Side-chain changes in a minibinder against a phosphoribosyltransferase domain

The starting design was a 67-residue minibinder that laid two helices against a phosphoribosyltransferase domain-containing protein from Lentisphaerota. All structures and binding effects described here were computed, and none was measured.

Target sequence: MEKIEIIKTPAEVNCRIQELGAEITQACGSTPLTMIVIMNGGLFFAAKLAEAIKLEDFYIDSIAAGSYTHDVSSGVVQLRSTLKLDPKDRNILIVDEVLDSGRTLKAIRDNLLALGALSVKTAVLVEKEIDRPDGVAHADWAGFFMDDRYLIGCGMDSEEKYRHYPGIAVLVQ

Starting binder: SNLSLENRKMLSRLLSELISDLRAQSGRPRALKKTAGGDKARDYAEKIERNKLLIAALKALIELLKQ

A model of the two together, with the target as the first chain:
């Protein structure tokens, strides 16, 4: 029998997401923002965060990280063929559920910049407290900071089992 | 909701596509559950139940976006 330990309740997560939305809104001011959701894990967090962001010029697009290539030329082609919106001249916020190694996020960010984005920032629900020499070192916004453990909930999963839980938990034993 | 109609449609589409994928994934465990022994039948039942719970959570998010 798998055992879980609740780390953040659904209420704690929702409250923190409202705070993140306010922080991002204030940082953007009147500047347009384009959110790019990392599918599928980022979708729970991104939907809630998008509701909390209060901007007039706000756009949403997505990309599937599971199929994303780390080869630069293939990654750029994949972004062009997958994104509905042209990244050129946009301020972009990449949204994912957890910053783990950060390698895929770094590849996507670098390729969006190569495609002419004005800026690319990251928001995650959880930033793991680990070193990332080959990835994004730190998210620009993080909901929570946690040890390197098997996190579940809010889109995060262990073997696709627990994405639906609206809080944050850890698998034990 | 503070989201534009276009943004609500985009998020709802992504959520609906994930629901469709999860429903398609449930067919195989149901068939294997019928032919499986005790421990494996229990494993398939757990997968089916988790997919139902995930679909319910995704539907709740879609309803939230309509508000």
């Amino acid at each position: 029998m798998e055992k879980i330990e609740i780390i953040k309740t659904p209420a704690e997560v929702n409250c923190r997401i409202q705070e993140l939305g306010a922080e991002i809104t204030q940082a953007c001011g009147s500047t347009p923002l384009t959110m790019i959701v990392i599918m599928n894990g980022g979708l729970f967090f991104a939907a809630k965060l998008a509701e909390a962001i209060k901007l007039e010029d706000f756009y949403i697009d997505s990309i599937a990280a599971g199929s994303y290539t780390h080869d630069v030329s293939s990654g750029v082609v994949q972004l062009r063929s997958t994104l509905k919106l042209d990244p050129k001249d946009r301020n972009i916020l990449i949204v994912d559920e957890v910053l783990d190694s950060g390698r895929t996020l770094k590849a996507i960010r670098d390729n969006l910049l190569a495609l002419g984005a004005l800026s690319v920032k990251t928001a995650v629900l959880v930033e793991k407290e680990i070193d990332r020499p080959d990835g994004v070192a730190h998210a620009d916004w993080a909901g929570f900071f946690m040890d390197d453990r098997y996190l579940i909930g809010c889109g995060m999963d262990s073997e696709e089992k627990y994405r639906h839980y609206p809080g944050i938990a850890v698998l034990v034993q | 909701s503070n989201l534009s109609l276009e943004n609500r449609k985009m998020l709802s589409r992504l959520l609906s596509e994930l629901i469709s994928d999860l429903r398609a994934q449930s067919g195989r465990p149901r068939a294997l559950k019928k032919t499986a022994g005790g421990d494996k039948a229990r494993d398939y039942a757990e997968k089916i139940e988790r997919n139902k719970l995930l679909i319910a959570a995704l539907k709740a998010l879609i309803e939230l976006l309509k508000q």

The binder's first helix ran across target M39, N40, L43 and A47 and along the strand from F58 to S62. Its second helix covered target F44 and reached the loop containing K161, R163 and H164, while its N-terminal loop lay beside target E51. Each candidate was made from the best design so far and compared with it.

Candidate 1. L18W replaced a first-helix leucine that rested against target N40 and L43. The bottom line was greatly improved predicted binding, and the change was kept. Tryptophan retained both contacts and also reached target F44 and R163. Its broad ring probably bridged the target's helix and neighbouring loop, a span too wide for leucine.

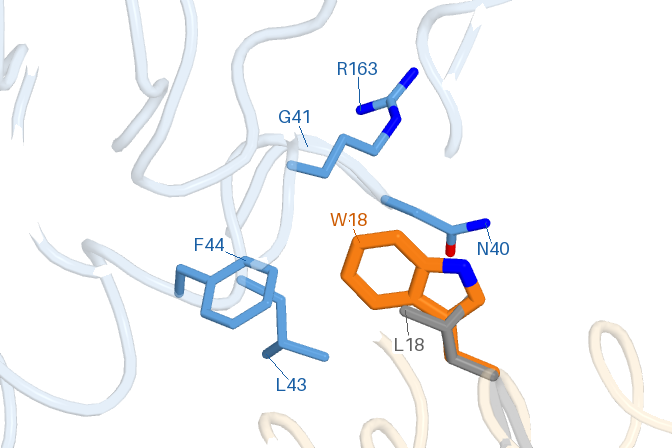
L18W beside target N40, G41, L43, F44 and R163, with the old side chain gray, the new one orange and target residues blue. The close-ups each come from a single predicted structure, whose polar contacts are dashed; the discussion ignores those that don't recur across predictions.

Candidate 2. L14Y changed a first-helix leucine that touched target M39, L43 and S62. The change was predicted to hurt binding severely and was dropped. No reliable bound arrangement emerged, so new contacts could not be assigned. The rigid aromatic ring may have fitted poorly between the target's helix and strand.

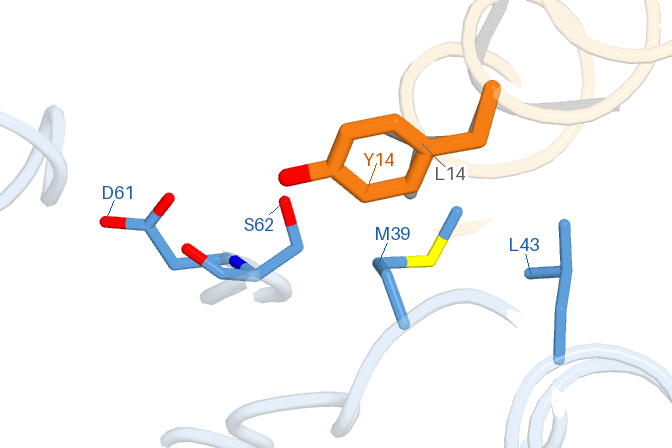
L14Y laid onto the earlier design's pose, with target M39, L43, D61 and S62.

Candidate 3. P29Y replaced a first-helix proline that had no consistent contact with the target. In this binder, the change boosted predicted binding, and it was carried forward. Tyrosine made no lasting contact either, so the interface did not explain the gain. Proline lacks a backbone amide hydrogen, and removing it may have steadied the helix.

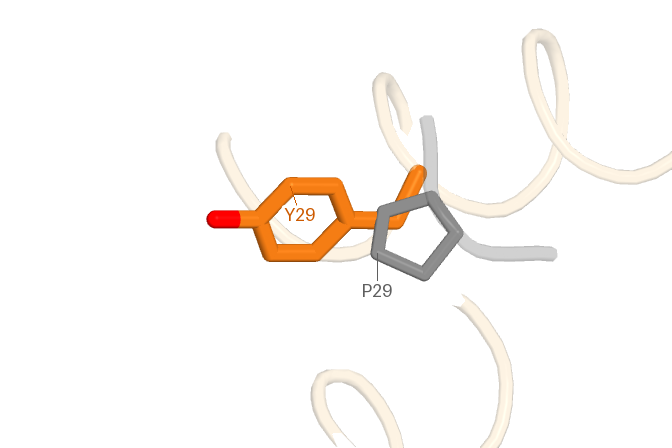
P29Y, with no target residue near enough to be drawn.

Candidate 4. L15W altered a first-helix leucine lying against target L43. After this change, the binder was expected to bind far more loosely, so leucine stayed. The complex could not be modelled with confidence. A plausible reason was that tryptophan needed more room than the gap between the two proteins offered.

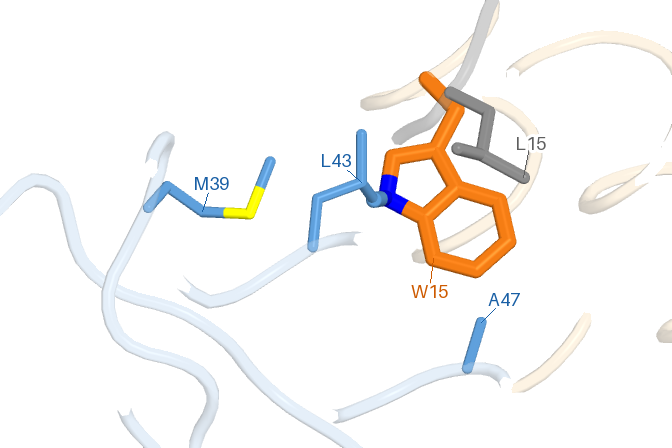
L15W with target M39, L43 and A47.

Candidate 5. R50S shortened a second-helix arginine that leaned on target E160 and K161. It amounted to a predicted upgrade to binding and was kept. Serine still touched K161 and formed a hydrogen bond to the backbone of target Y162. Binder D43 and E46 gained salt bridges to K161, although D43 also approached the like-charged target E159, and binder W18, L54 and A57 lost contact with target F44. Removing a long, positive side chain probably let the target's lysine pair with the binder's acids.

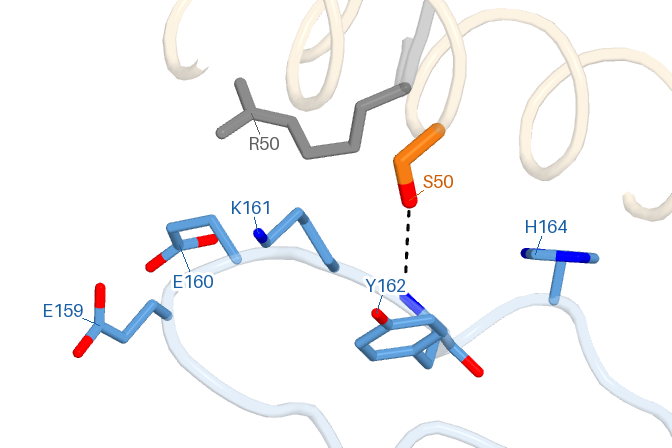
R50S with target E159, E160, K161, Y162 and H164.

Candidate 6. Q25R changed a first-helix glutamine that only grazed target E160. The computed binding outlook was neutral, and glutamine was retained. Arginine did form a salt bridge with E160, but an exposed ion pair competes with water, which may explain why it added so little.

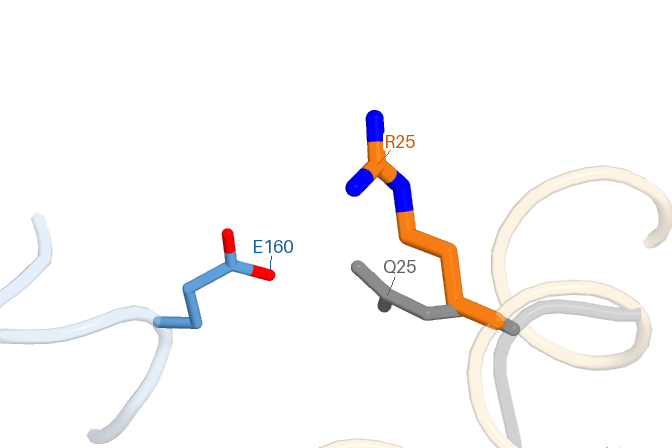
Q25R with target E160.

Candidate 7. L11V and L15E were made together in the first helix, where L11 contacted target A47 and I60, and L15 contacted target L43. The predicted result was much poorer binding, and neither was kept. No dependable pose was found. Valine may have left a hollow, or glutamate may have pressed a charge against a nonpolar surface, but their effects could not be separated.

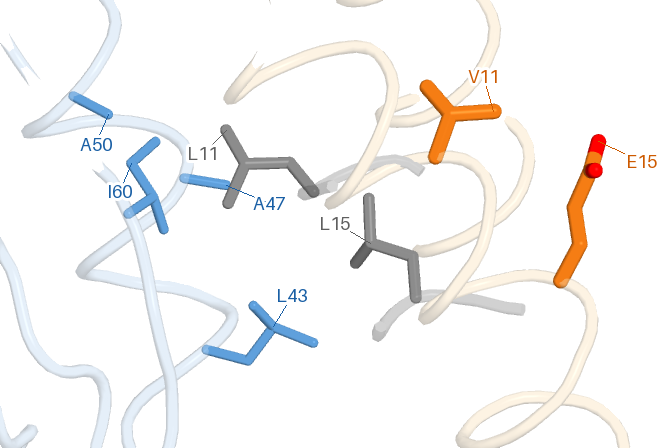
L11V and L15E laid onto the earlier design's pose, with target L43, A47, A50 and I60.

Candidate 8. L54S replaced a second-helix leucine that sat against target R163 and H164. The change was neutral for predicted binding and was not adopted. Serine only brushed those residues and target F44, while binder W18, A57 and L58 gained contact with F44. Closer packing by these neighbours may have offset the loss of leucine.

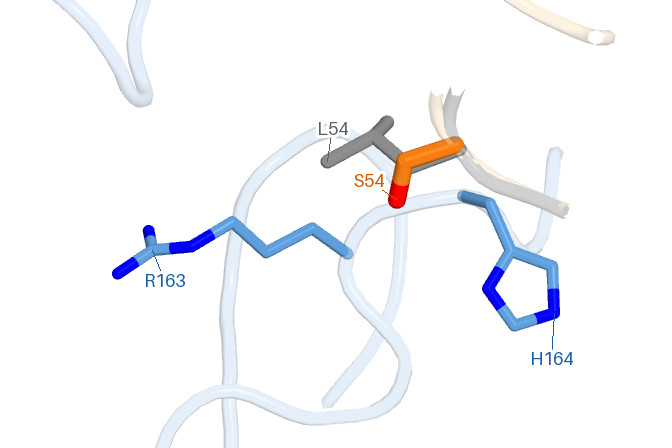
L54S with target R163 and H164.

Candidate 9. N7L and L15F were combined in the first helix. Binder N7 had hydrogen-bonded to the backbone of target F58 and touched I60, while binder L15 had met target L43. In this binder, the pair sharply reduced predicted binding and was discarded. The binder's placement became uncertain. Leucine's side chain cannot make asparagine's hydrogen bond, and phenylalanine may have crowded position 15 as tryptophan seemed to do, so either could have been responsible.

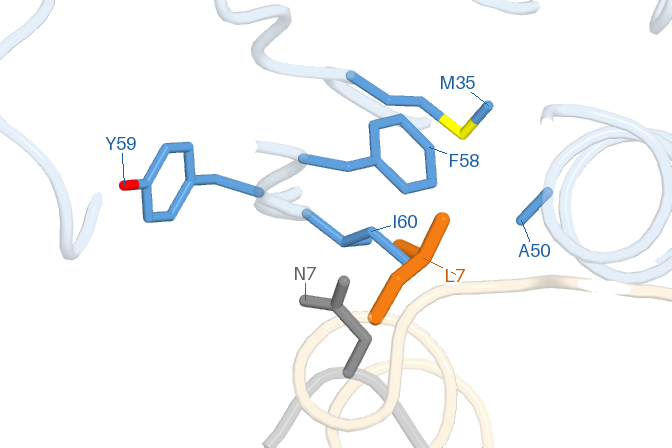
N7L laid onto the earlier design's pose, with target M35, A50, F58, Y59 and I60.

Candidate 10. L3Y changed a leucine in the N-terminal loop that nestled against target A50, E51 and F58. Afterwards the binder was expected to bind more loosely, and leucine was retained. Tyrosine lay instead against target E56, D57 and Y59, hydrogen-bonding to the last. Binder S1, N2 and D43 lost their respective interactions with target E51, K54 and K161, though binder A57 gained contact with target F44 and H164. The ring probably did not fit the leucine's site and drew the loop away.

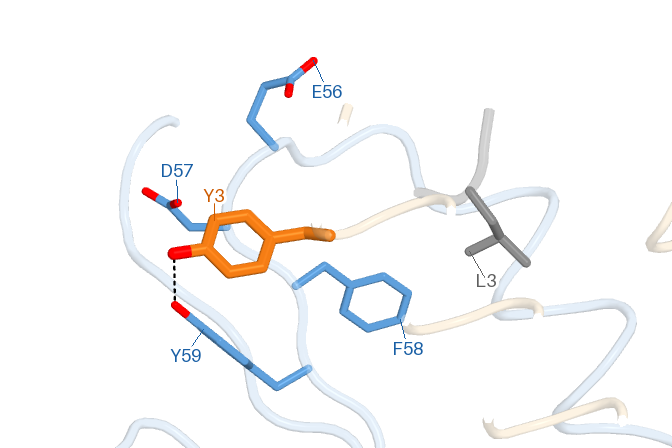
L3Y, with the old binder laid onto the new pose beside target E56, D57, F58 and Y59.

Candidate 11. L14E put an acid in place of the leucine that touched target M39, L43 and S62. The bottom line was far poorer predicted binding, and the change was dropped. No trustworthy pose remained to inspect. Holding a carboxylate close to the nonpolar methionine and leucine probably carried a high cost in lost hydration.

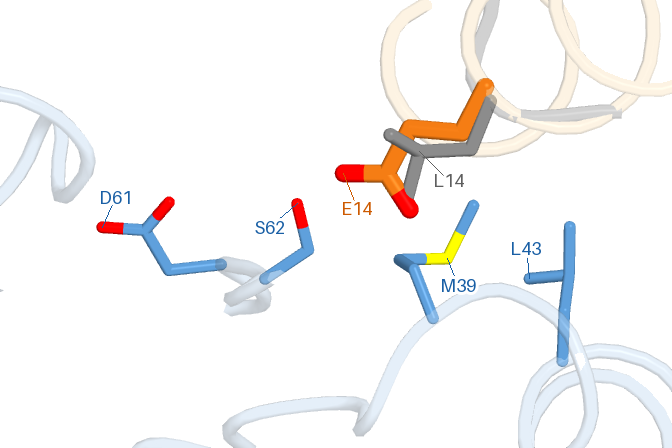
L14E laid onto the earlier design's pose, with target M39, L43, D61 and S62.

Candidate 12. L15A and L61M changed both helices at once. Binder L15 had rested on target L43, and binder L61 on target F44 and K48. The changes helped predicted binding, and both were carried forward. Alanine scarcely reached L43, whereas methionine lay across target L43, F44 and A47, and binder W18, L54 and A57 regained contact with F44. Alanine may have made room for the flexible methionine, although neither could be credited alone.

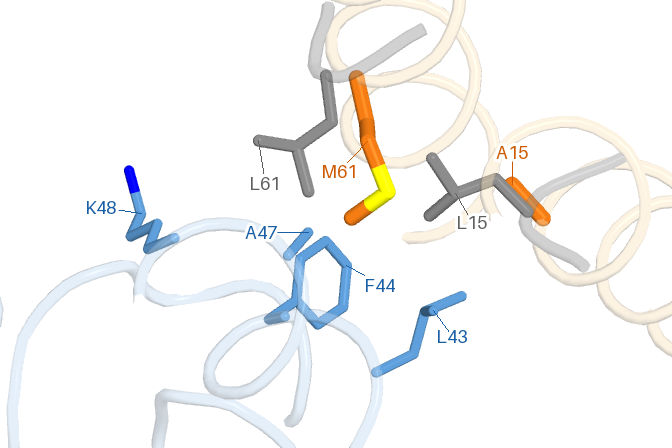
L61M and L15A with target L43, F44, A47 and K48.

Candidate 13. E46Q removed the charge from a second-helix glutamate that formed a salt bridge with target K161. In this binder, it left predicted binding about the same, and glutamate stayed. Glutamine hydrogen-bonded to the same lysine, suggesting that a neutral polar partner was sufficient here.

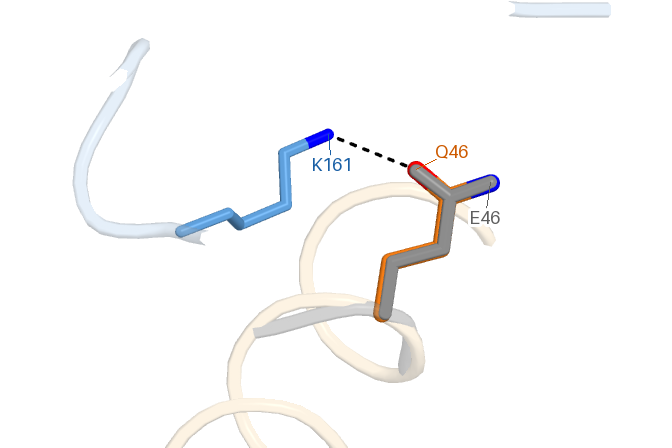
E46Q with target K161.

Candidate 14. A15V enlarged the first-helix alanine that lay just within reach of target L43. After this change, the binder was predicted to bind more loosely, so alanine was kept. Valine pressed against L43, and binder M61 lost its contact with that residue. Binder N2 gained a hydrogen bond to the backbone of target I53. The branched valine probably displaced the methionine, and it also suits a helix less well than alanine.

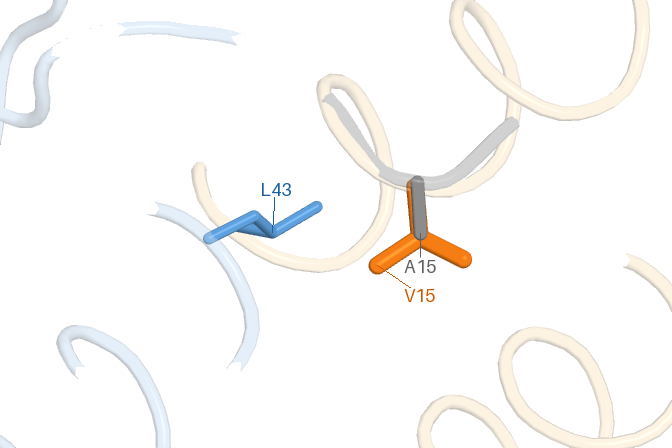
A15V with target L43.

Candidate 15. W18S removed the first-helix ring that spanned target N40, L43, F44 and R163. It represented a downgrade to computed binding, and tryptophan stayed. Serine made only glancing contact with target M39, N40 and L43. Together with candidate 1, this suggested that the site rewarded a large side chain able to cover it.

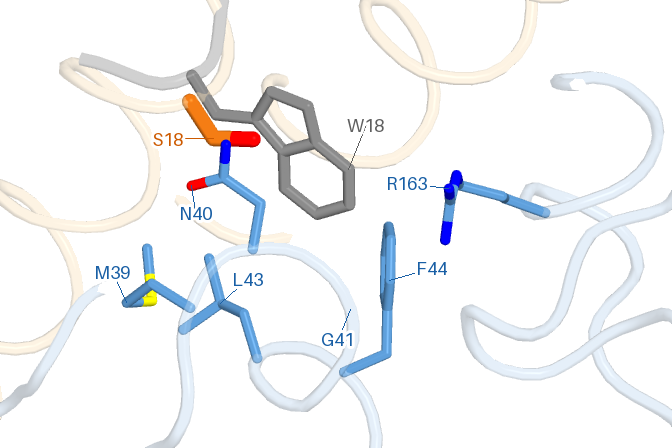
W18S with target M39, N40, G41, L43, F44 and R163.

Candidate 16. Y29H exchanged the first-helix tyrosine, which by now lightly touched target E160. The predicted binding outlook was neutral, and tyrosine was retained. Histidine made the same faint contact, consistent with the earlier gain having come from removing proline rather than from anything unique to tyrosine.

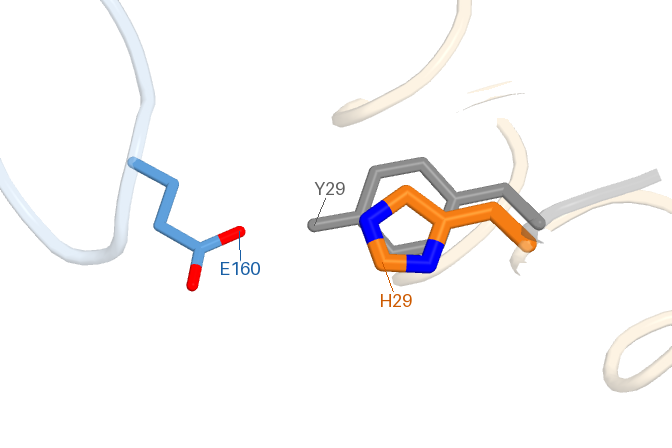
Y29H with target E160.

Candidate 17. L14R and L65I were made together. Binder L14 had contacted target M39, L43 and S62, while L65, in the second helix, had skimmed target E51. On balance, predicted binding was unaffected, and neither change was adopted. Arginine lay against M39 and hydrogen-bonded to S62, isoleucine had no persistent contact, and binder N7 gained contact with target Y59. Unlike tyrosine or glutamate, arginine may have been long and flexible enough to preserve nonpolar packing while turning its polar tip aside.

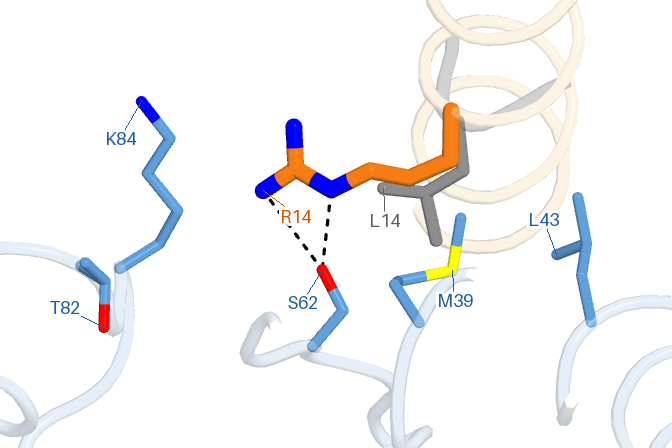
L14R with target M39, L43, S62, T82 and K84.

Candidate 18. N2I replaced an asparagine in the N-terminal loop that had marginal contact with target E51 and K54. The change was neutral for modelled binding and was not kept. Isoleucine settled against target K54 and L55, but packing so near a flexible chain end probably contributed little.

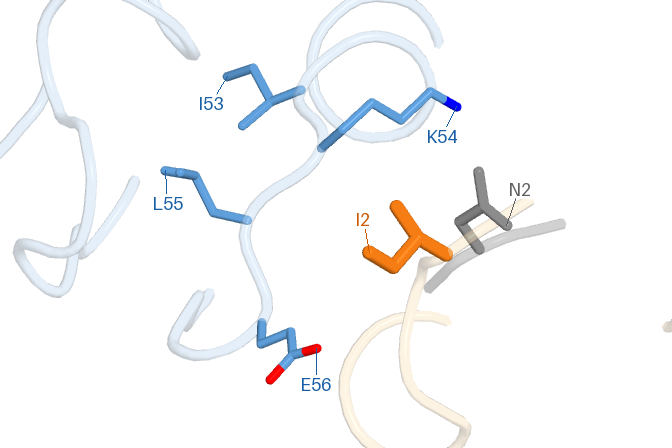
N2I with target I53, K54, L55 and E56.

The best design overall was candidate 12, which carried L15A, L18W, P29Y, R50S and L61M. Its predicted binding was far better than that of the starting design, and its interface was modelled with confidence.

Final binder: SNLSLENRKMLSRLASEWISDLRAQSGRYRALKKTAGGDKARDYAEKIESNKLLIAALKAMIELLKQ

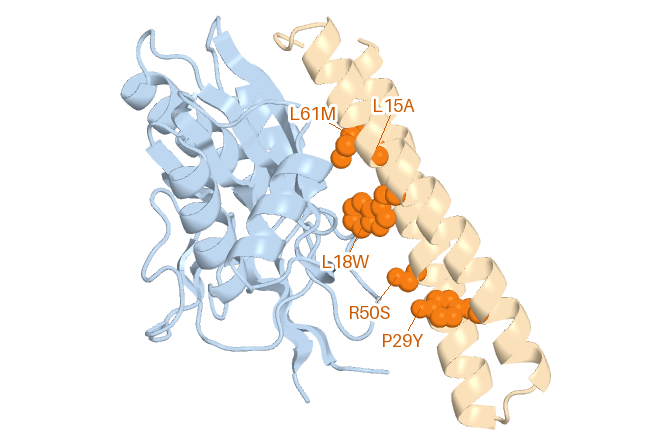
The whole final complex, with the target pale blue, the binder pale orange and side chains that differ from the start as orange spheres.

The predictions favored a binder that closely covered the nonpolar patch at target L43, F44 and A47. Tryptophan at binder position 18 gave the clearest gain, and a small alanine at 15 worked well alongside methionine at 61. Binder L3, N7, L11 and L14 tied the N-terminal loop and first helix to the target's helix and strand, although N7 and L11 were changed only in combination with position 15. Position 14 appeared to need a flexible side chain with a nonpolar stem, either leucine or, in a paired change, arginine.

Near target K161, the predictions favored serine over arginine at binder position 50, with an acid or amide at 46. Position 29 did better without proline, while the changes tried at 2, 25 and 54 made little difference. The choices to avoid, on this computed evidence, were bulky or branched residues at 15, tyrosine at 3 or 14, glutamate at 14 and a small side chain at 18.